Interviewer: The target is a lipid/polyisoprenoid-binding YceI-like domain-containing protein from candidate division NC10.

Target sequence: MVVFGFAEAGGACELPPLPETAKPRATYRLDETKSVVRFDAKAFMHDFTGKTFKLLGSIRVGDLDRLPDVEACVTIDAASLETGIATRDGIMRDDHLETAKFPTIDFVLKKVEAVSRQSGGWDFTARGNLSLHGVSREIIFPVRAHQAGDIVRLAAEVPLKMTDYRIRIPTFLFFTVEDRVVVRFDVTAKRAQ

Starting minibinder sequence: NKDLTENEAWDLLLTIMVKVGKKKLTRDDYKYYVSRLSKSDNPLAKIFLPIVIVIGGAYLKSQ

All structures and binding effects here are computed estimates, untested by experiment.

Does the binder variant with M17L and I55L bind more tightly or more loosely than the starting template?

Designer: Neither; it is predicted to bind about as well. In helix 1, L17 meets the target's F172 and L173 as methionine does, and in helix 3, position 55 still touches L173. These hydrophobic swaps seem to preserve the fit without improving it, so the template stays.

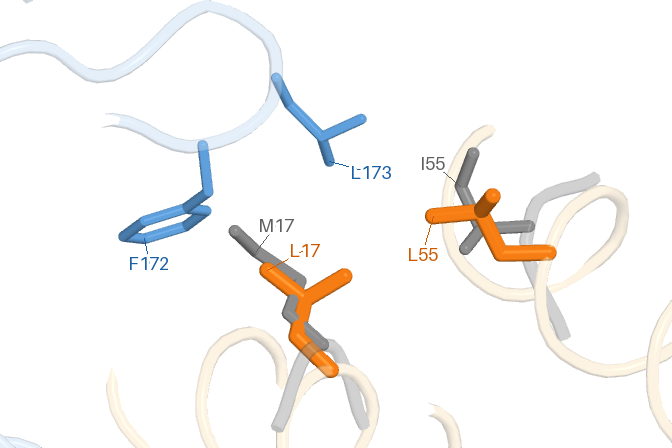
M17L and I55L beside target F172 and L173, with old side chains gray, new ones orange and target residues blue. In every panel, a dashed line is a polar contact in that particular model; the discussion ignores those that don't recur across predictions.

Interviewer: How is binding affected by D11L with I55F?

Designer: Negatively, in the prediction. The template's D11 lies against target I85 and hydrogen-bonds to the side chain and backbone of T87, which leucine's side chain cannot do. Phenylalanine also adds bulk beside target L173. Either could hurt, but the variant has no reliable placement, so its contacts are unknown.

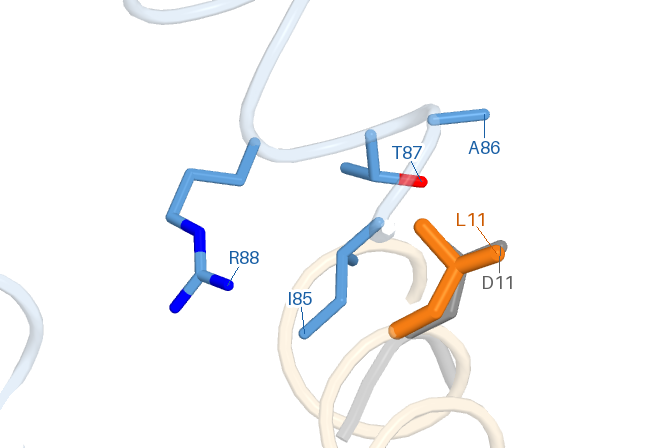
D11L, overlaid on the template's pose, near target I85, T87 and R88.

Interviewer: What is your verdict on N7F with L14A?

Designer: Unfavorable; predicted binding goes down. In the template, N7 touches target I85, and L14 rests against target T87 and R88. Alanine probably leaves a gap, and phenylalanine may be too large, though the modeled complex is too uncertain to show either.

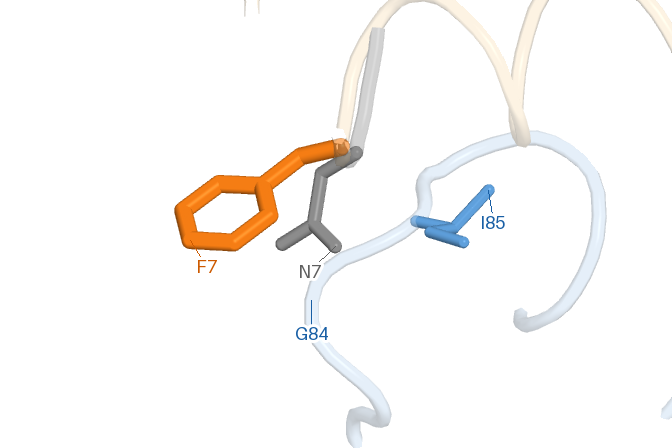
N7F, overlaid on the template's pose, near target G84 and I85.

Interviewer: Would N7S, D11T, L14W and I51Y make a stronger or weaker candidate?

Designer: Weaker, the prediction suggests. Together they alter the binder's contacts with target I85, T87, R88 and F174, and no clear binding arrangement emerges. Threonine may hydrogen-bond less well than aspartate here, or tryptophan may crowd the target helix, but the four mutations cannot be separated.

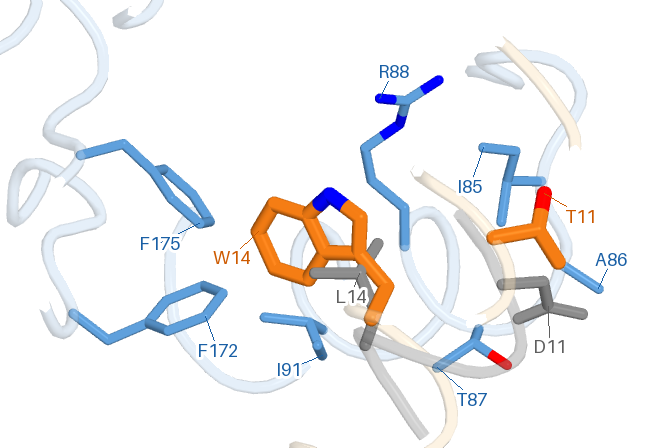
L14W and D11T near target I85, T87, R88 and F172.

Interviewer: Where does the variant with G21K, L44I, I47Y and I53K stand against the template?

Designer: Ahead in predicted binding, and it becomes the template. None of these positions has a steady target contact beforehand. Now K21 forms a salt bridge with target D95, I44 touches target M45, and Y47 lies against target F44 and M45, nonpolar partners suited to an aromatic ring. K53 has no lasting partner on the target.

Elsewhere, binder W10 gains target F172, and binder F48 gains F172 and L173, while binder W10 and L13 lose F175 and I51 loses F174. The broader interface plausibly explains the gain, though no single mutation can take the credit.

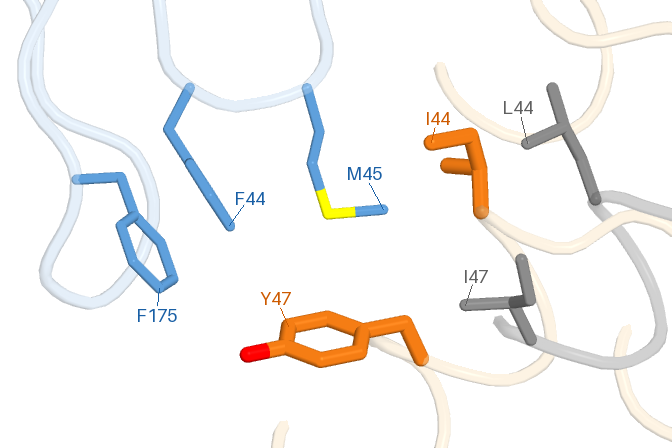
I47Y and L44I beside target F44, M45 and F175.

Interviewer: Does E6D with I44A make binding tighter or looser?

Designer: Looser, as modeled. In this template, E6 hydrogen-bonds to target H46, and I44 meets target M45. Both mutations shorten the side chain, so lost reach is a reasonable guess, without a dependable structure to confirm it.

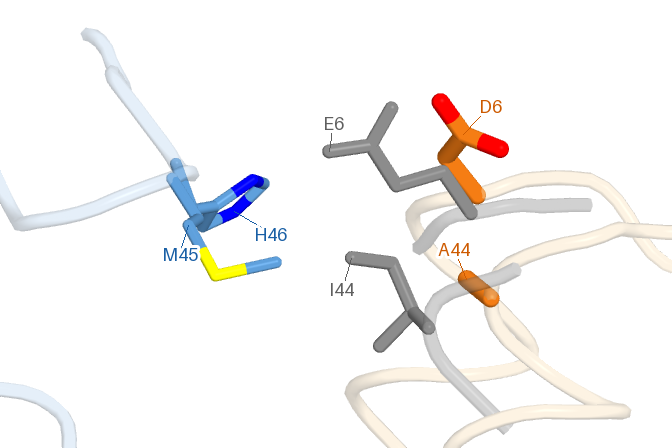
E6D and I44A near target M45 and H46.

Interviewer: How do E6A and L13M affect binding?

Designer: Negatively, by the prediction. Alanine cannot keep the binder's side-chain hydrogen bond to target H46. L13 only grazes target F172, and where methionine would settle is unclear. Both variants that replace E6 fall behind, hinting that glutamate helps, but each carries a second mutation.

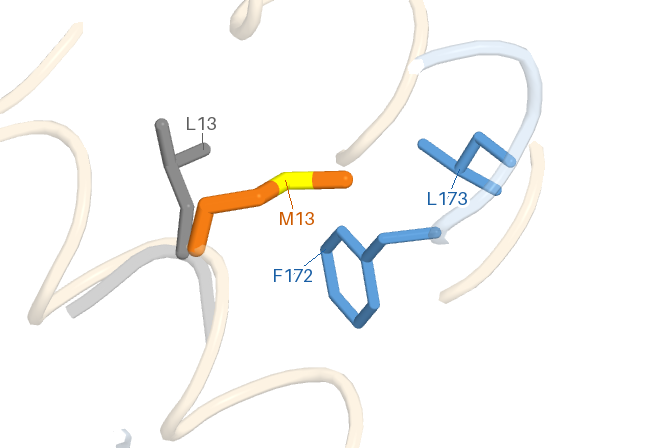
L13M beside target F172 and L173.

Interviewer: What verdict do N7Q and L14I get?

Designer: Unfavorable; computed binding drops, and the binder's placement becomes uncertain. The template's L14 fits among target T87, R88 and F172. Isoleucine is just as hydrophobic but branches nearer the backbone, so shape may matter. The longer glutamine could also disturb the contact with target I85.

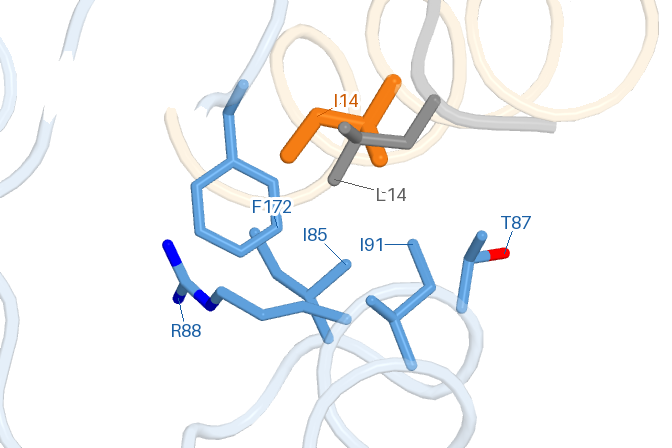
L14I among target T87, R88, I91 and F172.

Interviewer: Is the variant with D11Y, T15A, V18A and I44V a stronger or weaker candidate?

Designer: Far weaker, in the prediction. Binder D11 and T15 both hydrogen-bond to target T87, and this variant replaces both while trimming the side chains that meet target I91 and M45. Its own contacts are unresolved, but it probably sacrifices polar anchoring and nonpolar contact together.

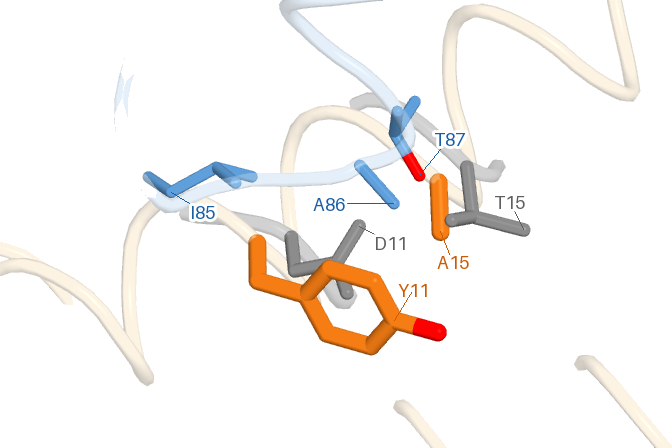
D11Y and T15A near target I85, A86 and T87.

Interviewer: Where does N7D with S35D stand?

Designer: Ahead of the template in predicted binding, so both carry forward. D7 keeps asparagine's contact with target I85 and adds a salt bridge to target R88. Position 35, in helix 2, has no steady contact either way.

Binder W10 trades its I85 contact and H46 hydrogen bond for a hydrogen bond to the backbone of target M45. Binder W10 and L13 both gain target L173, while D11 loses its bond to the T87 backbone. Adding negative charge near R88 without adding bulk is a plausible explanation, but this variant does not isolate N7D.

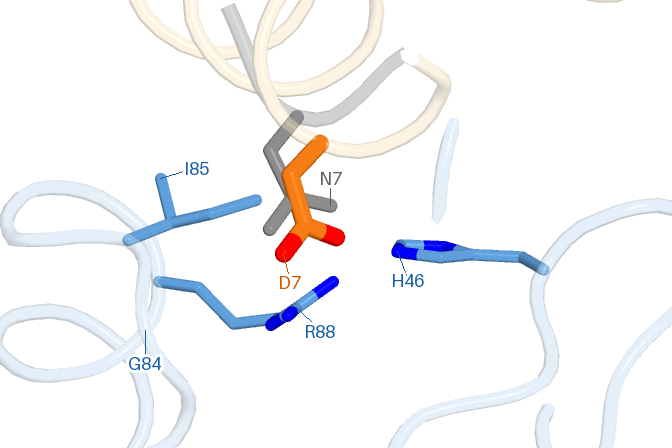
N7D near target H46, I85 and R88.

Interviewer: Does the variant with D11L and Y47A bind more tightly or more loosely than this template?

Designer: Far more loosely, in the prediction, with no trustworthy placement. Leucine cannot supply D11's hydrogen bond to target T87, and alanine removes the ring that spans target F44, M45 and F175. Two separate footholds probably go at once.

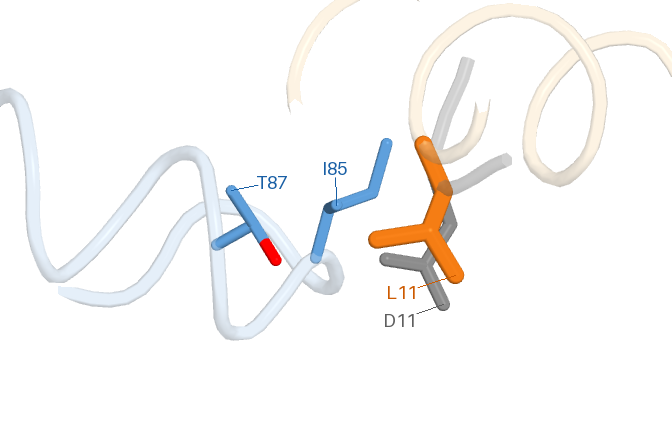
D11L beside target I85 and T87.

Interviewer: How is binding affected by A9I with V52A?

Designer: Positively, in the prediction, and this becomes the template. Position 9, in helix 1, has no steady target contact before or after, and shrinking V52 in helix 3 leaves only a faint touch on target L173. Binder I51 picks up L173, and M17 shifts from target L173 to F172, while W10 loses target F172 and its bond to M45. These contacts do not clearly explain the gain.

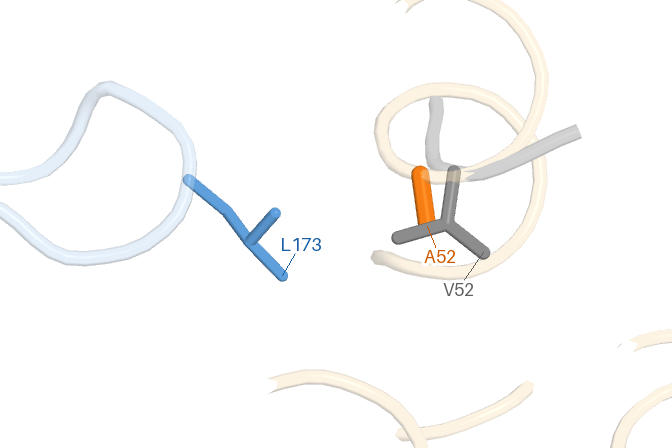
V52A beside target L173.

Interviewer: What is the verdict on L13V, I44F, A52M and I55E?

Designer: Strongly unfavorable; predicted binding falls sharply. In the template, L13 meets target L173 and I55 meets F174, while I44 and A52 only brush target M45 and L173. Glutamate beside that oily loop is one suspect, as are the size changes, but no reliable structure distinguishes them.

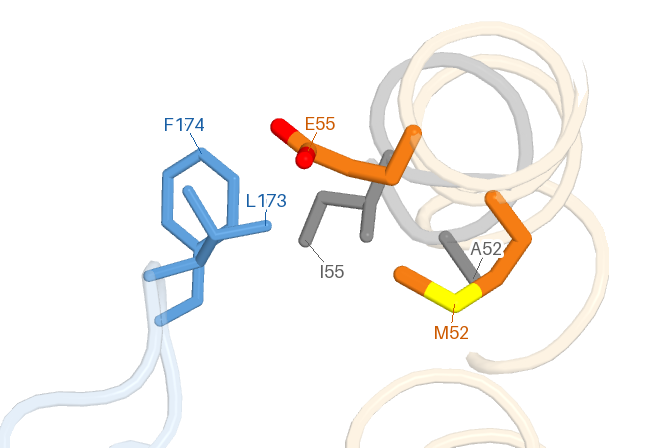
I55E and A52M near target L173 and F174.

Interviewer: Would L13E with K21L be stronger or weaker?

Designer: Much weaker, by the prediction. Leucine cannot make K21's salt bridge to target D95, and glutamate brings charge where L13 meets the nonpolar target L173. Both look mismatched, though the new contacts are unknown.

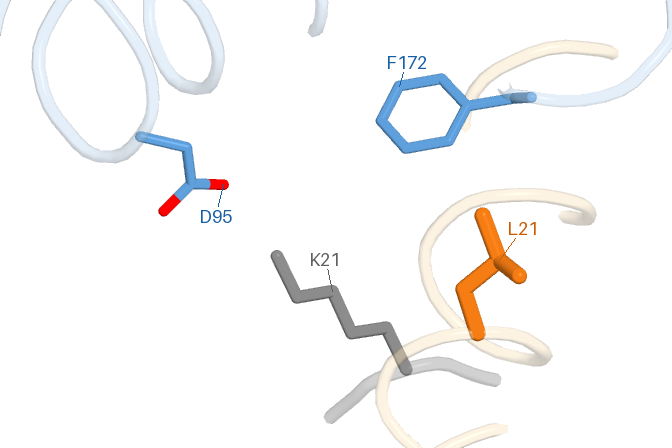
K21L near target D95 and F172.

Interviewer: Where does L14E with Y47I stand?

Designer: Far behind in predicted binding, with no settled arrangement. Glutamate might seem suited to target R88, but L14 also meets T87 and F172, so that spot may need leucine's nonpolar character as well as its shape. Y47I also removes the ring that touches target F44, M45 and F175.

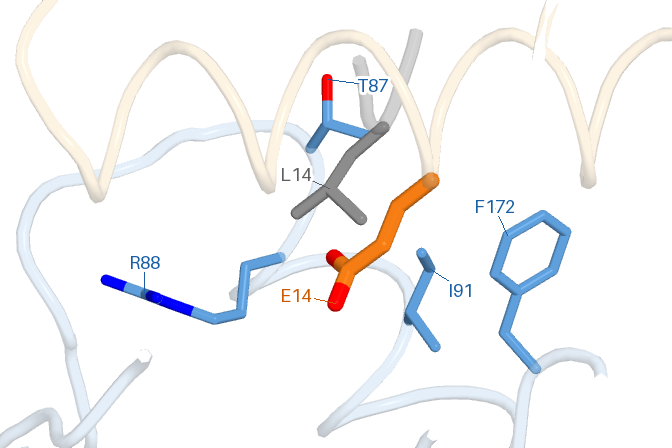
L14E among target T87, R88, I91 and F172.

Interviewer: Do W10Y and I44L tighten or loosen binding?

Designer: They are predicted to loosen it greatly. Binder W10 rests against target H46, and I44 only skims target M45. Tyrosine's smaller ring may cover less surface, but the variant's placement is uncertain, and these contacts hardly explain so large a drop.

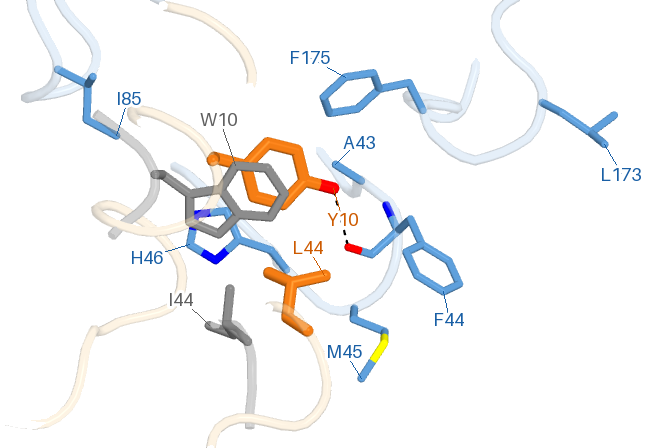
W10Y and I44L near target F44, M45 and H46.

Interviewer: Which design is best overall?

Designer: The one carrying N7D, A9I, G21K, S35D, L44I, I47Y, V52A and I53K. It has a confidently modeled interface and is predicted to bind far better than the start.

Final sequence: NKDLTEDEIWDLLLTIMVKVKKKKLTRDDYKYYVDRLSKSDNPIAKYFLPIAKVIGGAYLKSQ

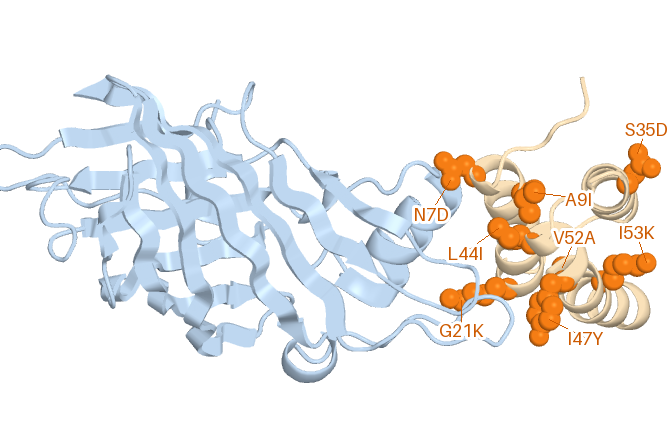
The final complex, with the target pale blue, the binder pale orange and side chains that differ from the start as orange spheres.

Interviewer: What does this target want from a binder?

Designer: Along binder helix 1, the predictions favor D11 hydrogen-bonding to target T87, K21 pairing with target D95, and a compact D7 beside target I85, although its R88 salt bridge is absent from the final model. Between them, they favor tryptophan at 10 against target H46, leucine at 14 against T87, R88 and F172, and nonpolar residues at 13, 17 and 18.

In helix 3, they favor aromatic Y47 and F48 with aliphatic I51 and I55, covering the target's F44, M45 and L173 to F175. They disfavor charge against those hydrophobic loops, loss of the polar anchors and reshaping of L14, though each lesson comes from combined mutations.